The starting design is a minibinder of 63 residues, with two helices that lie against a helix and the following loop of its target, a carrier domain-containing protein from Rhodoplanes elegans.

Target sequence: MDGTVMSHLTTPMRILDQAQPATRQEQVMVHPKQTAADQVRAVLCSVVSYEPDEITDDRTLYSLHADELEVDEIAVRLEIEFGVRIGADAVSGDTTVAELIATVVGRLEAA

Starting design: SSELRREIDAALENAKFIVEELLFIANRGMRKEPERREIYEAIYDDLFAIHAAIREARAEVRA

All structures and effects on binding described here come from computer prediction, not from experiment. Target residues are always marked as such; all others are the binder's.

On the first helix, F24, N27 and R28 cover target L69, D72, E73, V76 and A88, while R31 forms a salt bridge with target D72. On the second, Y44 and F48 rest against target E79 and R85, and R37 and D45 pair with target D89 and R85, respectively. Each variant is built from and compared with the reference, the best design so far.

## Variant 1

Problem: L23 contacts target I80, R31 meets target D72 and A88, and K32 grazes target E68. What follows from L to A at position 23, R to A at 31 and K to R at 32?

Solution: The variant is predicted to bind worse. Its placement is uncertain, so contacts cannot explain why, although alanine could not keep the R31 salt bridge.

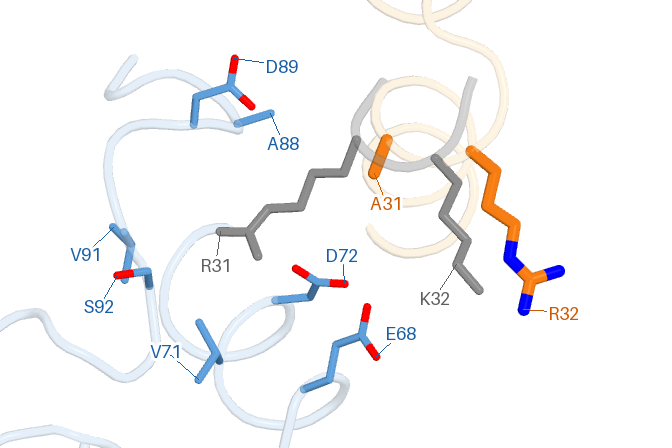
R to A at 31 and K to R at 32, overlaid on the reference pose near target E68 and D72, with old side chains gray, new ones orange and target residues blue. These views use one predicted model apiece and draw its polar contacts as dashes; only those that persist from model to model count as bonds in the text.

## Variant 2

Problem: N27 sits against target V76 and A88, R28 touches target L69, and R58 has no lasting partner. How do N to H at position 27, R to M at 28 and R to L at 58 fare?

Solution: The modelled interaction gets much stronger, and this becomes the reference. In a shifted pose, H27 keeps both contacts and hydrogen bonds to target D72, while M28 offers target L69 a nonpolar neighbor. Either may help, but the three changes are not tested separately.

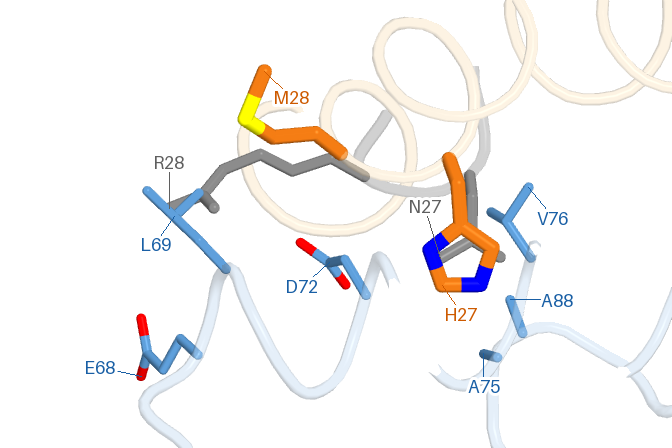
N to H at 27 and R to M at 28, with target L69, D72, V76 and A88.

## Variant 3

Problem: D45 pairs with target R85, H51 contacts target I80, and R55 hydrogen bonds to that residue's backbone. What comes of D to P at position 45, H to D at 51 and R to N at 55?

Solution: The calculation disfavors them. The binder shifts, P45 and N55 lack steady partners, and D51 hardly reaches target I80. These losses probably contribute, and proline may also distort the helix.

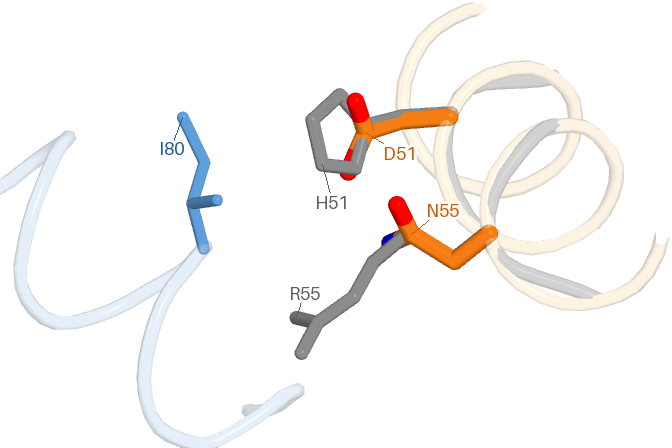
R to N at 55 and H to D at 51, beside target I80.

## Variant 4

Problem: E20 lies against target I80, L23 brushes target V76 and I80, and D45 pairs with target R85. What about E to D at position 20, L to M at 23 and D to P at 45?

Solution: This variant is predicted to bind far more weakly, and no reliable pose emerges. Proline within the second helix is again a suspect, though never tested alone.

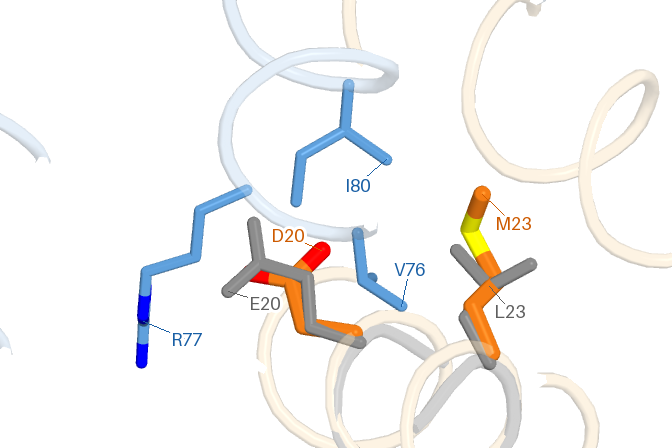
E to D at 20 and L to M at 23, overlaid on the reference pose near target V76 and I80.

## Variant 5

Problem: L23 skims the surface, F24 covers target L69, D72 and E73, and Y44 meets target V76, E79 and R85. What happens with L to V at position 23, F to I at 24 and Y to M at 44?

Solution: Predicted binding is much worse. Without a trustworthy pose, the cause is conjecture: two aromatic rings disappear, and beta-branched valine and isoleucine tend to suit helices less well.

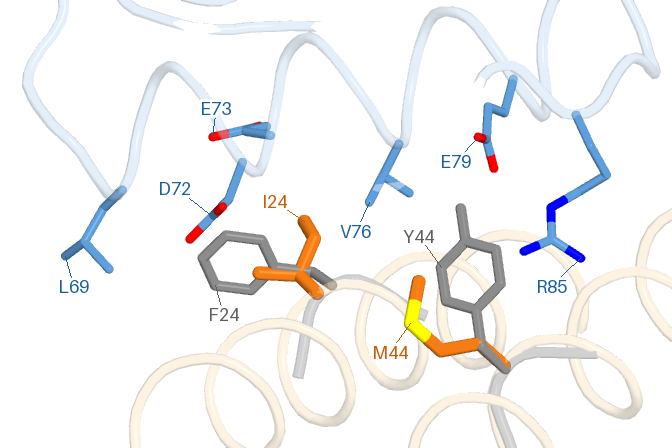
F to I at 24 and Y to M at 44, overlaid on the reference pose near target D72, E73, E79 and R85.

## Variant 6

Problem: Y44 both leans on target E79 and hydrogen bonds to it, while touching target V76 and R85. What does Y to N at position 44 do alone?

Solution: It is predicted to destabilize the complex greatly. N44 engages only target R85, the binder moves, and H27 and R55 lose their hydrogen bonds to target D72 and I80. Tyrosine's reach and broad ring appear to hold the wider interface in register.

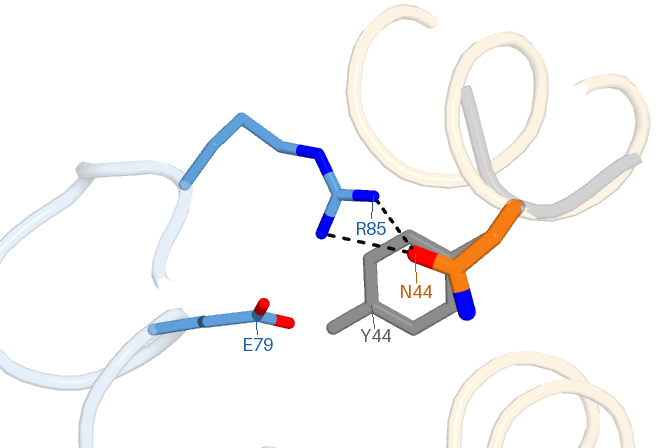
Y to N at 44, with target E79 and R85.

## Variant 7

Problem: K32, on the first helix, makes no consistent contact. What is the effect of K to R at position 32?

Solution: The variant is predicted to bind more tightly and becomes the reference. R32 forms a salt bridge with target D72, probably because its longer, forked side chain reaches that carboxylate more readily. This suggests that the alanines were the trouble in variant 1, although the background differs.

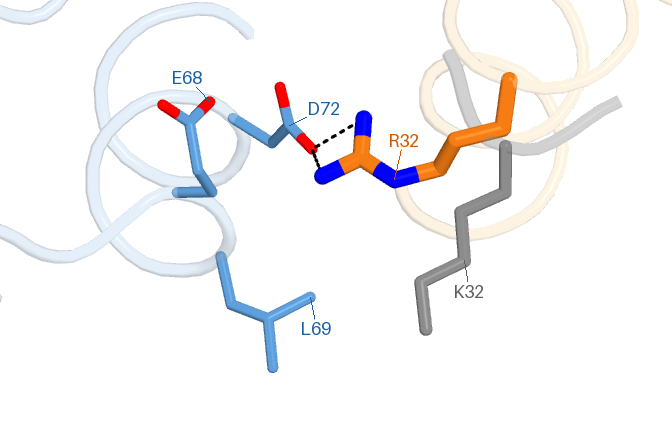
K to R at 32, with target E68, L69 and D72.

## Variant 8

Problem: F17, also on the first helix, has no stable target partner. How does F to G at position 17 fare?

Solution: Predicted binding is about the same, and the reference stays. Glycine makes no steady contact either, so the ring seems to contribute little.

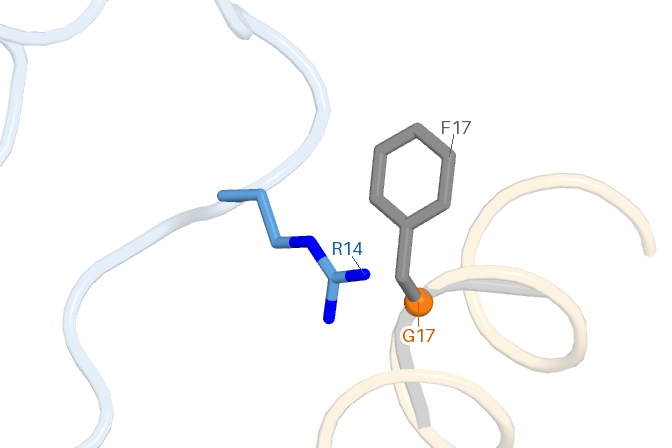
F to G at 17, with target R14.

## Variant 9

Problem: H27 and R32 both engage target D72, while F48 spans target E79, I80 and G83 through R85. What follows from H to L at position 27, R to L at 32 and F to L at 48?

Solution: The modelled interaction gets much weaker. The pose shifts, both polar links to target D72 vanish, and L48 touches only target R85. Lost polar pairing and reduced coverage could each matter.

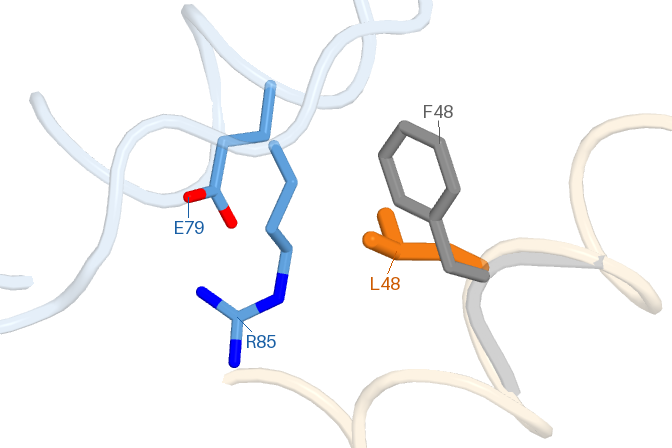
F to L at 48, with target E79 and R85.

## Variant 10

Problem: F24 rests on target D72 and E73, R31 pairs with target D72 and D89, and F48 covers the target's helix-loop junction. What about F to Y at position 24, R to H at 31 and F to M at 48?

Solution: The calculation strongly disfavors this set. Y24 keeps the old contacts in a shifted pose, but H31 trades two salt bridges for a hydrogen bond to the backbone of target A88, and M48 merely grazes target E79. The latter two changes look the likelier causes.

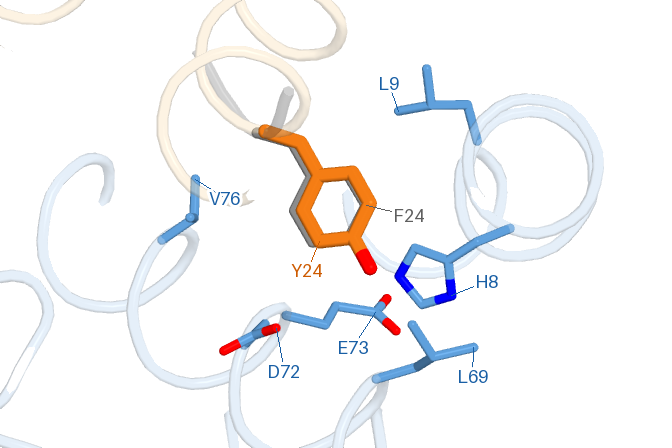
F to Y at 24, with target L69, D72, E73 and V76.

## Variant 11

Problem: F24 and R32 both meet target D72, and F48 stretches from target E79 to R85. What comes of F to M at position 24, R to E at 32 and F to P at 48?

Solution: The variant is predicted to bind far worse. The binder shifts and M24 adds target V76, but E32 loses the salt bridge and P48 keeps only target E79 and V84. Repulsion from the acidic patch and a disturbed helix are plausible reasons.

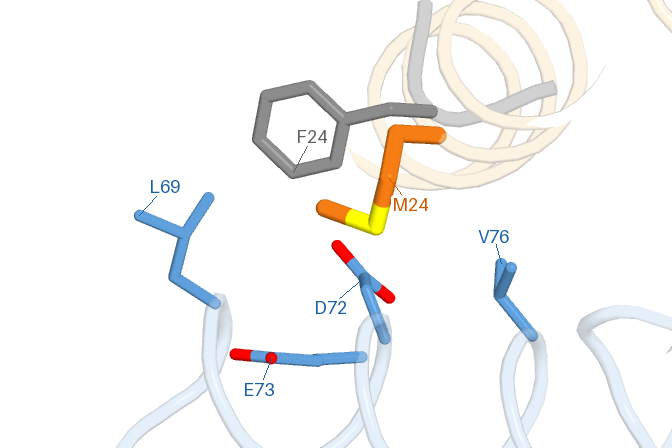
F to M at 24, with target D72, E73 and V76.

## Variant 12

Problem: H27 hydrogen bonds to target D72, M30 touches target A88, and F48 lies over the junction beside target R85. How do H to Y at position 27, M to W at 30 and F to R at 48 fare?

Solution: They are predicted to destabilize the complex severely. Y27 lacks that hydrogen bond, and W30 still touches target A88. R48 bonds to the backbone of target V84 but brings positive charge close to target R85, a likely penalty.

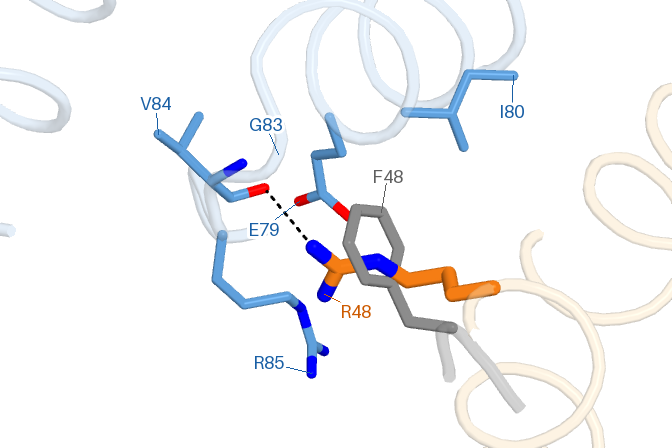
F to R at 48, with target E79, V84 and R85.

## Variant 13

Problem: F24 contacts target D72 and E73, H27 bonds to target D72, and R55 bonds to the backbone of target I80 and E81. What happens with F to L at position 24, H to Y at 27 and R to E at 55?

Solution: The modelled interaction hardly changes, so the reference stands. L24 adds target L69, Y27 bonds to the backbone of target G87 instead, and E55 disengages. Gains may offset losses. Since Y27 is tolerated here, suspicion in variant 12 moves toward the other two changes.

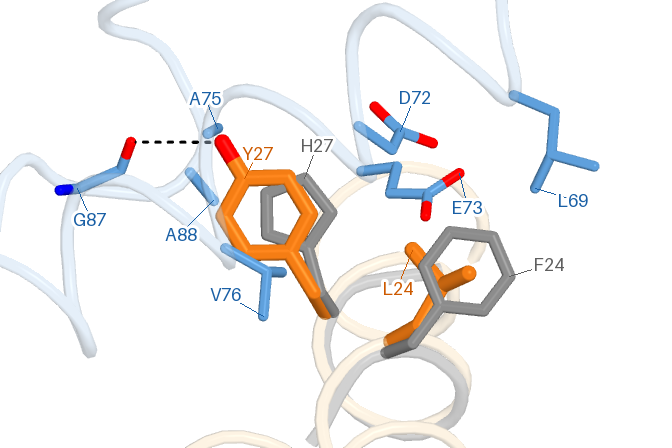
H to Y at 27 and F to L at 24, with target L69, D72 and G87.

## Variant 14

Problem: D45 forms a salt bridge with target R85. What does D to E at position 45 do?

Solution: Predicted binding stays level, and the change is not kept. E45 makes the same bridge, suggesting that either acidic side chain can serve.

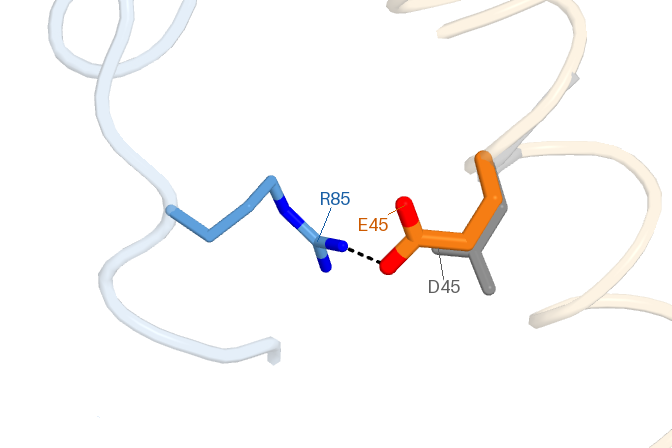
D to E at 45, with target R85.

## Variant 15

Problem: F24 sits on target D72 and E73, while I18 in the first helix and E33 in the loop lack steady contacts. What about I to T at position 18, F to L at 24 and E to D at 33?

Solution: The calculation favors this variant, making it the reference. L24 again adds target L69, M28 settles against target L69 and D72, and R31 pairs with target E68. T18 and D33 remain unengaged, so a better fit around leucine is plausible, though not isolated.

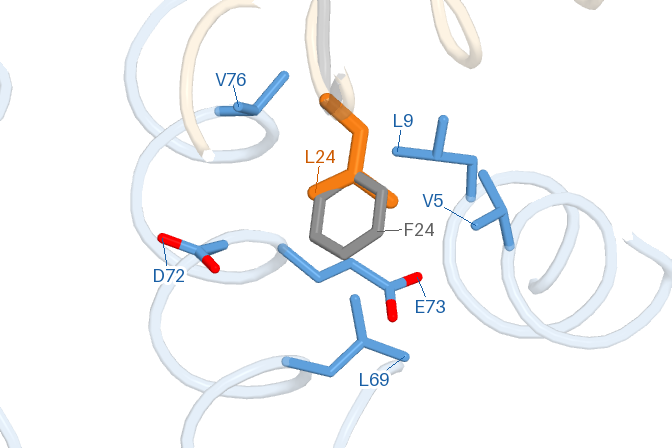
F to L at 24, with target L69, D72 and E73.

## Variant 16

Problem: F17 now lightly brushes target M6. What follows from F to L at position 17?

Solution: The variant is predicted to bind about equally well, leaving the reference in place. L17 has no lasting contact, which again suggests a peripheral position.

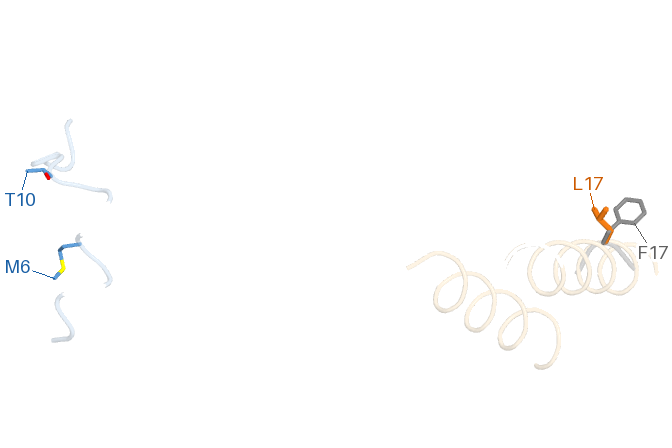
F to L at 17, with target M6 and T10.

## Variant 17

Problem: E20 touches target I80, E21 touches target M6, and R62 has no regular partner. How do E to M at position 20, E to K at 21 and R to F at 62 fare?

Solution: Modelled binding is essentially unchanged, and the reference is retained. The pose shifts, with M20 still on target I80, K21 on target L16 and F62 unengaged. The original charges seem dispensable, at least in this combination.

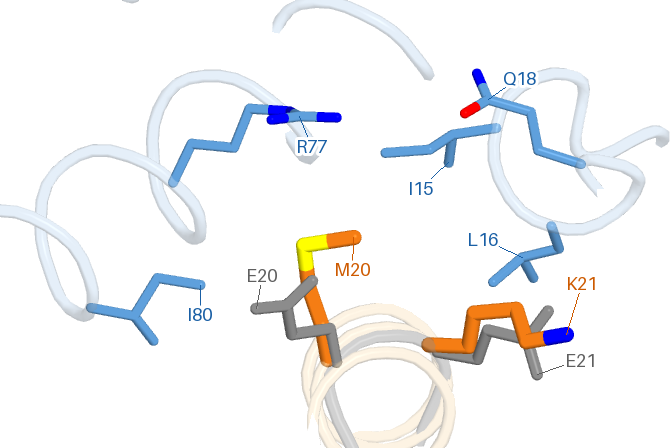
E to M at 20 and E to K at 21, with target L16 and I80.

## What the target wants

The best design is variant 15, predicted to bind far better than the start. It carries H27, M28 and L58 from variant 2, R32 from variant 7, and its own T18, L24 and D33.

Final design: SSELRREIDAALENAKFTVEELLLIAHMGMRRDPERREIYEAIYDDLFAIHAAIREALAEVRA

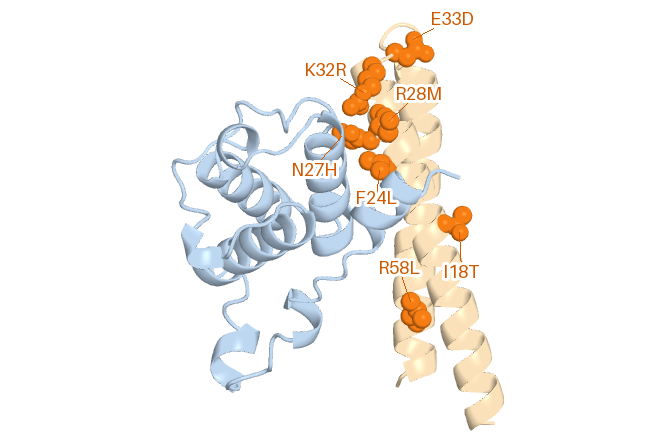
The final complex, with the target pale blue, the binder pale orange and side chains that differ from the start as orange spheres.

On the first helix, the predictions favor arginines at 31 and 32 facing acidic target E68 and D72, and a ring capable of hydrogen bonding at 27. Nonpolar side chains at 24 and 28, here leucine and methionine, cover target L69.

On the second helix, they favor tyrosine at 44 against target E79, phenylalanine at 48 across the helix-loop junction, and an acid at 45 opposite target R85. Single changes support R32 and Y44 most directly; every replacement of F48 is strongly disfavored, but always alongside other changes.

Position 17 appears permissive. The calculations argue against shrinking Y44 or F48, removing the positive charges near target D72, placing a positive charge beside target R85, and putting proline in the second helix.